Biochemist: The target is a polymerase beta nucleotidyltransferase domain-containing protein from Desulfobacteraceae: MSSAKDNALNKARKLIKLLNLNGIEVSEAYLFGSVTRGTAHNNSDIDIAIVSKNFTGIPFYDVQTISKYRRSIDLKLEVHPFSMDDILVDAPLFFIQIRNEGIRII

The starting binder is a nanobody: EVQLQESGGGLVQAGGSLRLSCAASGSISRYTRYGWYRQAPGKQREVVAVITRLGVIVYVDSVKGRFTISRDNAKNTVYLQMNSLKPEDTAVYYCNVGRGSYGRYQEWGKGTLVTVSS

Structure prediction before any mutation:
């Protein structure tokens, strides 16, 4: 259990570093889902929320932008991008729950 | 909320240029992203270019280096400068403004036809 959470944190930090190095400034990031509740399996997804001013707010495009970095680390990474400007304007309930209940990475 | 009207489409020879404009009926400053999409006959609508309120600009690969998106908040207008046009750029071009996550708050123009002849 703790090793699954530590492994997820390790991979999340690698992703954040890659994004920052490639012009995607990460302002907030959170782990959430099964890894935070202690129900993670070997095949469980690693759910990570990433907030950046460099996202467009178009989910398909923002996920595509991250795709190559995610693939270079772990295909189990499930990345949920949030445009910083969009969440300041109108944060969805899903993001609010992640912020309140997730593990803040940065 | 706002109404969007595109203009500047038409028939142009390959290699030519067009400038599309999208005039809004009211302030667009409350939206967080502004864009152009296009739909060719028999194809799905695709993103062409997006500019965000914070200045992030993205283009579909096929138009990079040829198209430039811009906006003028004072005139409530979004522009698409299209240079080095190709027959493959033939489509109806739609203006779009949006805000909020997951595309929940969007407005679309009615579209303007661009035809590029060889």
């Amino acid at each position: 259990m703790s090793s699954a959470k530590d492994n997820a944190l390790n991979k999340a930090r690698k992703l954040i570093k890659l994004l920052n190095l490639n012009g995607i400034e990460v302002s907030e990031a959170y782990l959430f889902g099964s890894v935070t509740r202690g129900t993670a399996h070997n095949n469980s997804d690693i759910d990570i929320a990433i907030v950046s001013k460099n996202f467009t707010g178009i989910p398909f495009y923002d996920v595509q932008t991250i795709s190559k970095y995610r693939r270079s680390i772990d295909l189990k990474l499930e990345v949920h991008p949030f445009s910083m400007d969009d969440i300041l304007v109108d944060a969805p309930l899903f993001f609010i729950q992640i912020r309140n209940e997730g593990i803040r990475i940065i | 909320e706002v109404q969007l009207q595109e203009s500047g489409g038409g028939l142009v020879q390959a290699g030519g240029s067009l400038r599309l404009s999208c005039a809004a009926s009211g302030s667009i400053s409350r939206y967080t992203r502004y864009g152009w999409y296009r739909q060719a006959p028999g194809k799905q609508r695709e993103v062409v270019a997006v500019i965000t309120r914070l200045g992030v600009i993205v283009y579909v690969d096929s138009v990079k280096g040829r198209f430039t998106i811009s906006r003028d908040n004072a005139k409530n207008t979004v522009y698409l400068q299209m240079n080095s046009l190709k027959p493959e750029d033939t489509a109806v071009y739609y203006c779009n403004v949006g805000r909020g996550s997951y595309g929940r708050y969007q407005e679309w123009g009615k579209g303007t036809l661009v035809t590029v002849s060889s």

Where do they meet?

Structural biologist: On target residues 53–61 and 84–94, with the acidic Asp85 and Asp86 central. Numbering is sequential along each chain, not by antibody convention. All structures and binding effects here are computed guesses, presumably reasonable but unmeasured.

Biochemist: Binder Arg33 touches target Gly57 and Ile58 and salt-bridges Asp86. How does p.Arg33Pro affect recognition?

Structural biologist: Predicted recognition suffers badly, and no reliable pose emerges. Proline removes the charge and may also distort the CDR1 backbone.

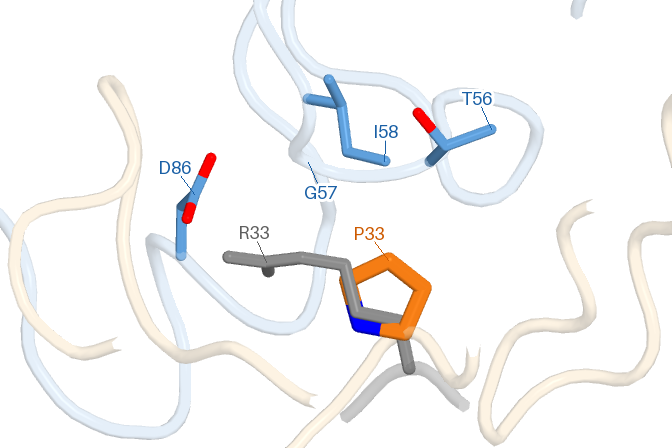
Binder p.Arg33Pro, old side chain gray and new orange, with target Gly57, Ile58 and Asp86 in blue. Each close-up shows one of several predicted models, with close polar atoms joined by dashes; a bond that most other predictions lack is treated as absent in the text.

Biochemist: Do p.Arg33Lys, p.Arg53Ile, p.Arg99Ser and p.Tyr102Asn hold the target more firmly? Binder Arg53 pairs with target Asp85, Arg99 grazes target Asp86 and Val89, and Tyr102 meets target Pro59, Phe82, Pro92 and Phe94.

Structural biologist: No, less firmly, by prediction. Placement is uncertain, but losing a salt bridge and aromatic packing could explain it.

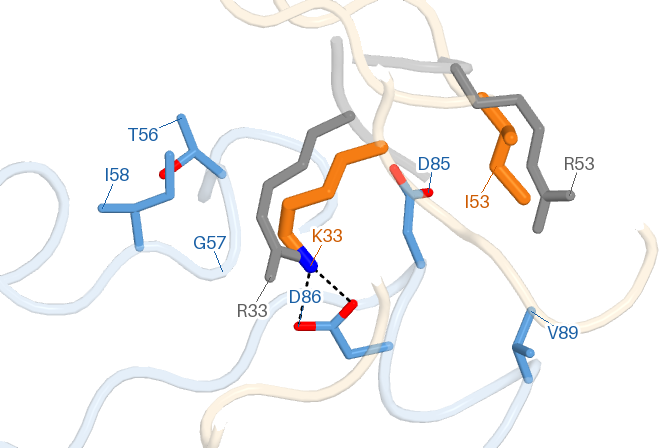
Binder p.Arg33Lys and p.Arg53Ile with target Ile58, Asp85 and Asp86.

Biochemist: Binder Gly100's backbone hydrogen-bonds to target Asp86, and Tyr105 rests on target Asp90. Claim: p.Arg33Gln, p.Arg53Phe, p.Gly100Tyr and p.Tyr105Lys leave binding about equal. True or false?

Structural biologist: False; this mutant is predicted to bind far worse. It has no dependable pose, plausibly because both aspartate-pairing arginines are gone.

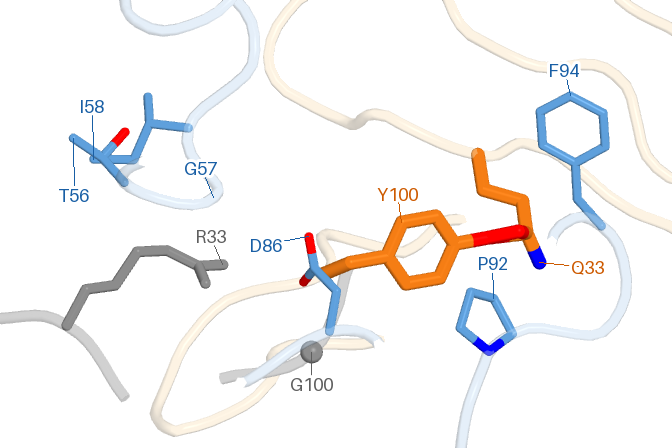
Binder p.Gly100Tyr and p.Arg33Gln with target Ile58, Asp86 and Pro92.

Biochemist: Binder Tyr59 brushes target Tyr61, and Ser101 contacts target Pro92. Briefly: p.Arg53Lys, p.Tyr59Trp, p.Gly100Ser, p.Ser101Lys and binding?

Structural biologist: They greatly impair predicted binding. Without a trustworthy complex, I cannot assign a cause.

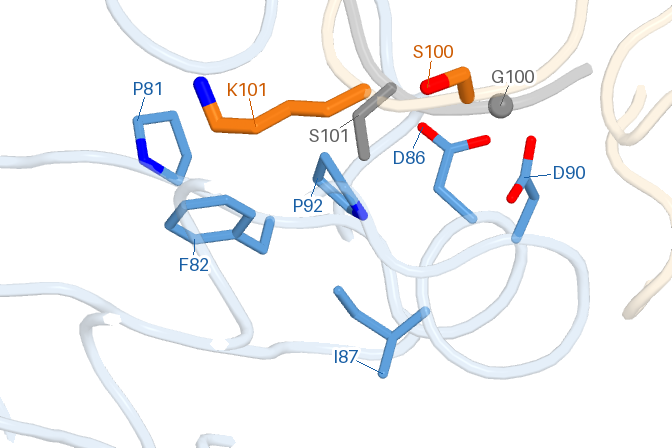
Binder p.Ser101Lys and p.Gly100Ser with target Asp86, Asp90 and Pro92.

Biochemist: Binder Val58, in CDR2, lies against target Thr56 and Tyr61. Tell me plainly whether p.Val58Leu helps or harms.

Structural biologist: It helps predicted binding, making this the best design so far. Leu58 keeps only the target Tyr61 contact; perhaps its longer reach fits that ring better.

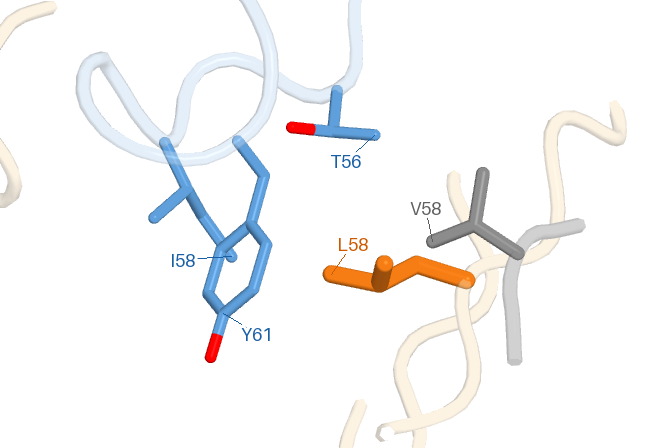
Binder p.Val58Leu with target Thr56, Ile58 and Tyr61.

Biochemist: From there, tighter or looser after p.Thr32Ser, p.Val56Leu and p.Leu58Val? Binder Thr32 touches target Asp85 and Val89 and hydrogen-bonds to Asp86; binder Val56 touches target Asn54.

Structural biologist: Much looser, as modelled. Ser32 loses target Val89, although Leu56 adds target Phe55 and Thr56. Giving up Leu58 probably contributes.

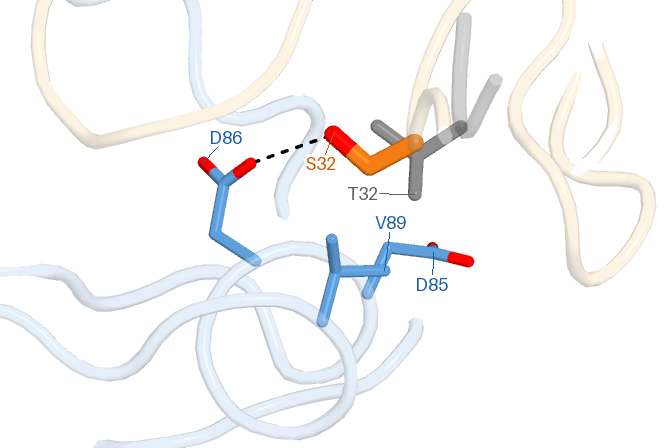
Binder p.Thr32Ser with target Asp85, Asp86 and Val89.

Biochemist: In the best design so far, Leu54 contacts target Lys53 and Asp85, and Arg99 contacts target Val89. How do p.Arg33Pro, p.Arg53Asn, p.Leu54Pro and p.Arg99Phe affect recognition?

Structural biologist: Computed recognition suffers severely, with no settled pose. Pro33, already damaging alone, may be explanation enough.

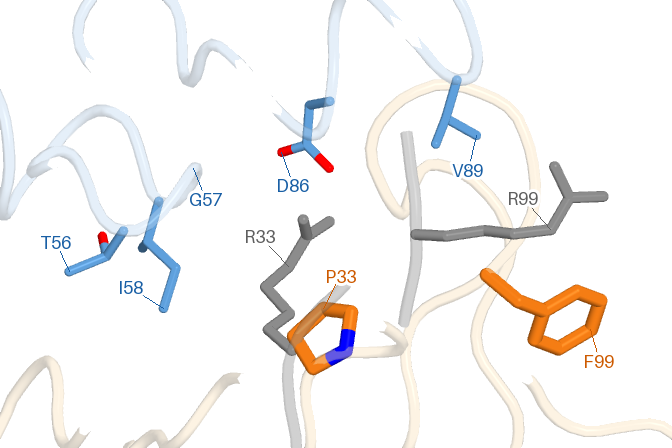
Binder p.Arg33Pro and p.Arg99Phe, overlaid on the earlier pose, with target Ile58, Asp86 and Val89.

Biochemist: Does p.Val56Ala, beside target Asn54, leave the target more firmly bound?

Structural biologist: No, about as firmly in the prediction, so it is not kept. Ala56 still touches target Asn54, suggesting valine's bulk is dispensable. Binder Ser101 gains a hydrogen bond to target Asp90's backbone.

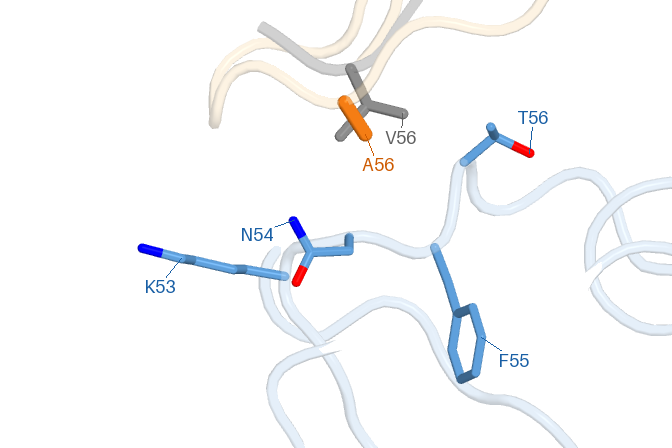
Binder p.Val56Ala with target Asn54, Phe55 and Thr56.

Biochemist: Binder Arg104 salt-bridges target Asp90. True or false: a mutant with p.Arg33Gln, p.Arg53Ser, p.Val56Ile and p.Arg104Lys matches the best design so far?

Structural biologist: False; expected binding is far worse. The pose is unresolved, possibly because target Asp85 and Asp86 both lose their positive partners.

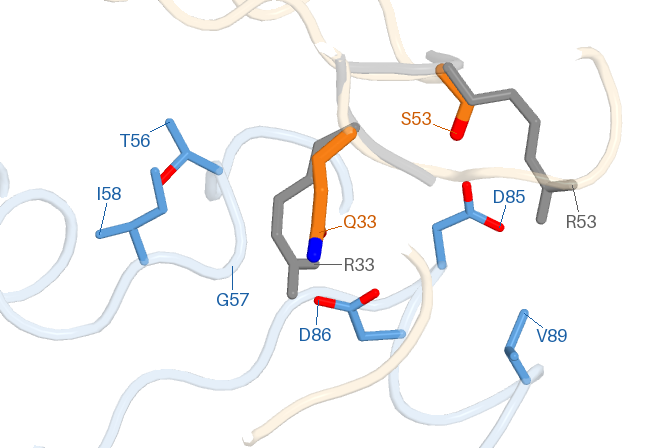
Binder p.Arg33Gln and p.Arg53Ser, overlaid on the earlier pose, with target Asp85 and Asp86.

Biochemist: Binder Ser101 and Tyr102 share target Pro92, and the tyrosine also reaches target Pro59. Briefly, what do p.Arg53His, p.Ser101Val and p.Tyr102Asn do?

Structural biologist: They sharply impair modelled binding. No convincing pose remains; asparagine may be a poor substitute for a ring lying against prolines.

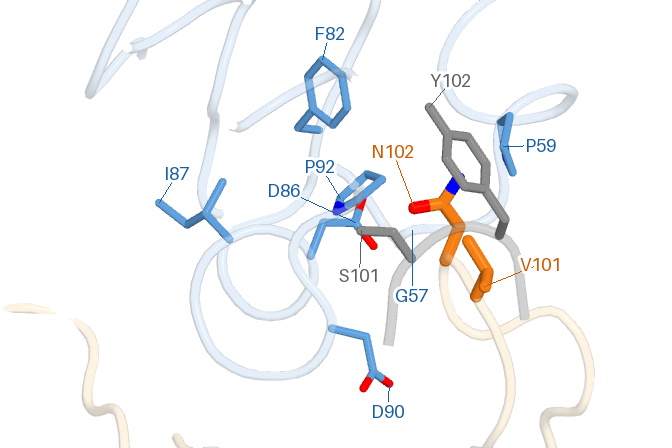
Binder p.Tyr102Asn and p.Ser101Val with target Pro59, Phe82 and Pro92.

Biochemist: Does p.Thr32Arg, replacing a hydrogen-bond partner of target Asp86, help or harm?

Structural biologist: It harms predicted binding. Arg32 salt-bridges target Asp85 but gives up Asp86 and Val89. Binder Arg53 already pairs with that Asp85, so a second arginine may compete with it.

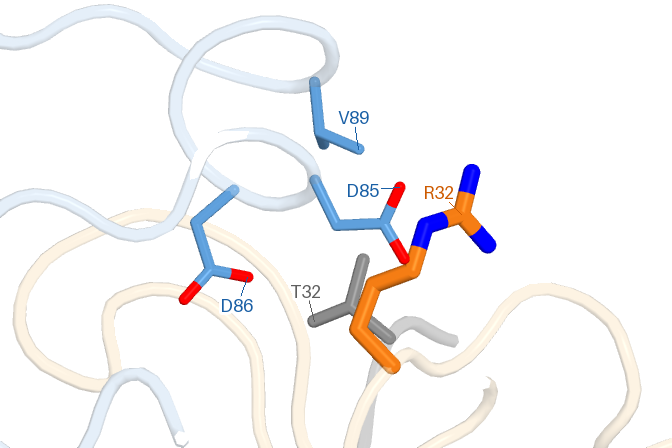
Binder p.Thr32Arg with target Asp85, Asp86 and Val89.

Biochemist: Binder Arg33 and Gly100 both engage target Asp86, while Tyr105 skims target Asp90. Tighter or looser after p.Arg33Asn, p.Gly100Arg and p.Tyr105Glu?

Structural biologist: Far looser, by prediction, with no clear placement. An arginine at binder position 100 apparently cannot stand in for Arg33 in this combination.

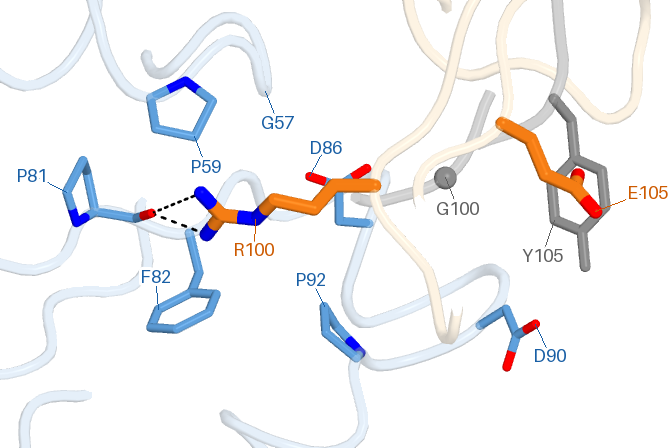
Binder p.Gly100Arg and p.Tyr105Glu with target Phe82, Asp86 and Asp90.

Biochemist: Binder Thr52 rests on target Thr56. What happens to recognition with p.Thr52Ala, p.Arg99Gln and p.Tyr102Arg?

Structural biologist: It suffers greatly in the model, and the pose is unreliable. Lost packing in both CDR2 and CDR3 could be responsible.

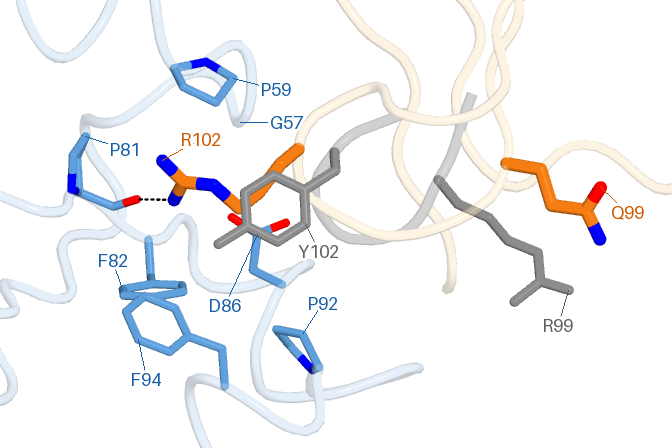
Binder p.Tyr102Arg and p.Arg99Gln with target Pro59, Asp86 and Pro92.

Biochemist: Is the target held more firmly with p.Thr32Val, p.Arg53Lys and p.Tyr105Trp, at positions facing its Asp86, Asp85 and Asp90?

Structural biologist: No, less firmly, as computed. Val32 cannot hydrogen-bond to target Asp86, and Lys53 makes a backbone hydrogen bond to target Asp85 instead of a salt bridge. Binder Thr52 and Leu54 gain contacts, but CDR3 loses packing on target Val89 and Pro92. The losses presumably outweigh the gains.

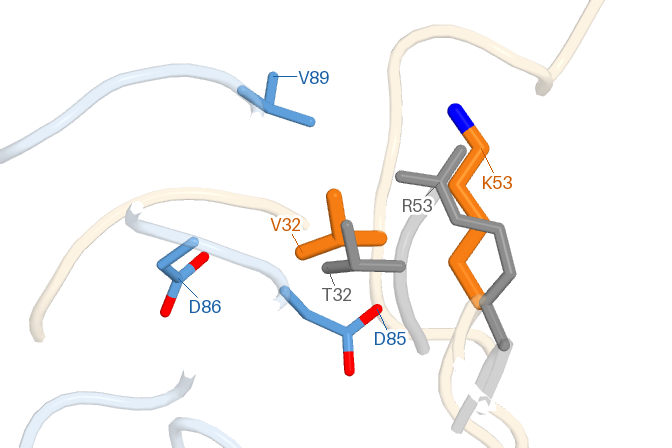
Binder p.Thr32Val and p.Arg53Lys with target Asp85, Asp86 and Val89.

Biochemist: Claim: p.Thr32Arg, p.Arg53Ser and p.Val56Ala, altering contacts with target Asp85, Asp86, Val89 and Asn54, leave binding about equal. True or false?

Structural biologist: False; predicted binding is better, and all three carry forward. Arg32 salt-bridges target Asp85 and touches Val89, Ser53 makes a backbone hydrogen bond to that aspartate, and Ala56 meets target Asn54 and Thr56. Binder Thr52 gains a hydrogen bond to target Asp85, and Leu54 reaches target Met84. Arg32 alone is unfavorable and Ala56 alone neutral, so removing Arg53 probably lets Arg32 take over its role.

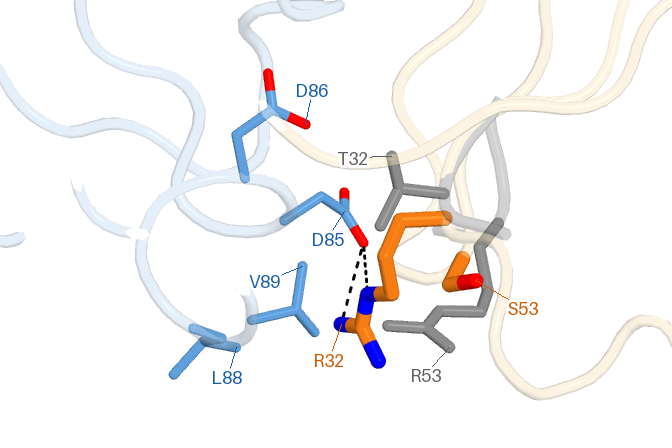
Binder p.Thr32Arg and p.Arg53Ser with target Asp85, Asp86 and Val89.

Biochemist: Binder Arg99 still contacts target Val89, while Ser101 and Tyr105 graze target Asp90. Briefly: p.Ser53Tyr, p.Arg99Tyr, p.Ser101Ala, p.Tyr105Asn and binding?

Structural biologist: They improve predicted binding, and all are kept. Tyr99 spans target Val89 and Asp90, and binder Arg30 also reaches that valine. The other new residues make little or no contact, so Tyr99 is a plausible contributor, though no mutant isolates it.

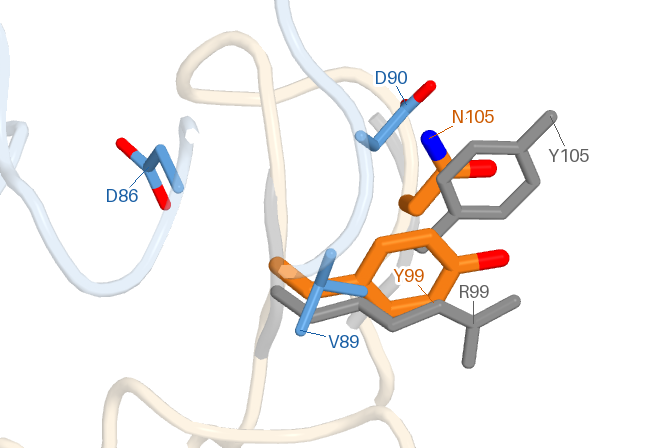
Binder p.Arg99Tyr and p.Tyr105Asn with target Asp86, Val89 and Asp90.

Biochemist: Binder Val50 and Tyr102 now share target Ile58, and Leu54 lies against target Lys53, Met84 and Asp85. Do p.Val50Arg, p.Leu54Tyr, p.Tyr99Arg and p.Tyr102Phe help or harm?

Structural biologist: They harm expected binding greatly. Tyr54 adds target Leu88, but Arg99 loses target Asp90, Phe102 shifts from target Ile58 and Pro59 to Pro92, and binder Arg32 loses its salt bridge. Arg50 also brings charge beside the hydrophobic target Ile58, which may be costly.

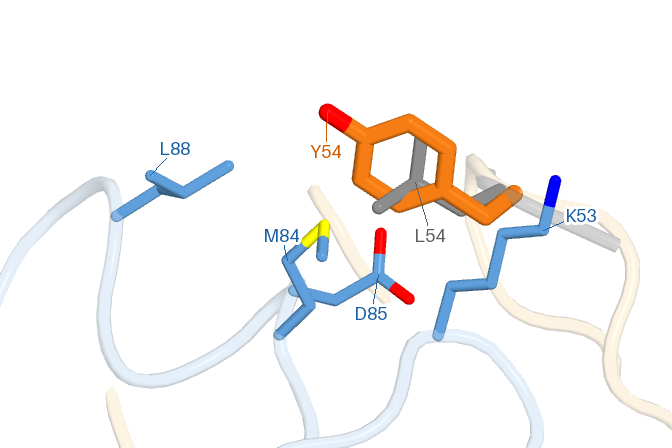
Binder p.Leu54Tyr with target Lys53, Met84, Asp85 and Leu88.

Biochemist: Tighter or looser after p.Thr52His, p.Leu54Asp and p.Leu58Tyr, where the current residues touch target Thr56, Asp85 and Tyr61, among others?

Structural biologist: Much looser, by prediction, with no credible pose. Asp54 might repel target Asp85, and the larger rings may not fit.

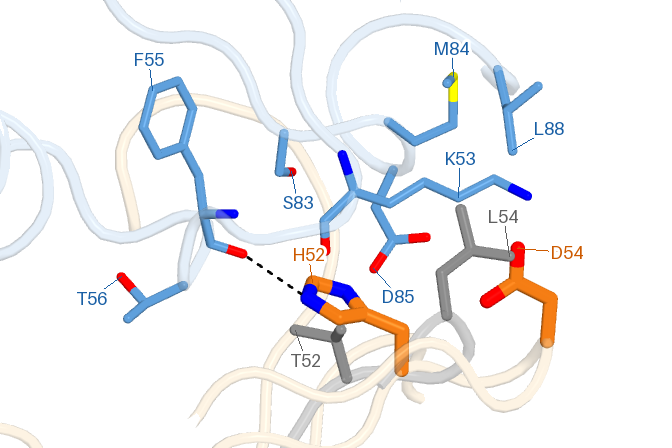
Binder p.Thr52His and p.Leu54Asp with target Thr56, Met84 and Asp85.

Biochemist: Which design comes out best overall?

Structural biologist: The one carrying p.Thr32Arg, p.Arg53Tyr, p.Val56Ala, p.Val58Leu, p.Arg99Tyr, p.Ser101Ala and p.Tyr105Asn. Its interface is confidently modelled, and it is predicted to bind far better than the start: EVQLQESGGGLVQAGGSLRLSCAASGSISRYRRYGWYRQAPGKQREVVAVITYLGAILYVDSVKGRFTISRDNAKNTVYLQMNSLKPEDTAVYYCNVGYGAYGRNQEWGKGTLVTVSS

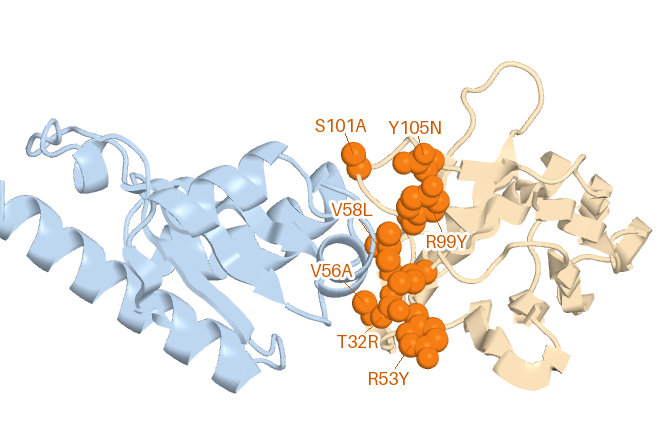
The final complex, target pale blue and binder pale orange, with side chains that differ from the start as orange spheres.

Biochemist: What does this target want from a binder?

Structural biologist: The predictions favor one arginine for each central aspartate: binder Arg33 for target Asp86, and binder Arg32 for target Asp85 once Arg53 is replaced. Hydrogen bonds from binder Thr52 and the backbones of Leu54 and Gly100 support those pairs.

Around them, the predictions favor hydrophobic packing: binder Val47 and Leu58 on target Tyr61, Val50 on target Ile58, Leu54 on target Met84, Tyr99 on target Val89, and Tyr102 on target Ile58 and Pro59. Alanine suffices at binder position 56.

They argue against replacing binder Arg33 or having arginines at both 32 and 53. Mutants altering binder Thr52, Leu54, Gly100 or Tyr102 also all fare worse, but always alongside other edits, so those cautions are less certain.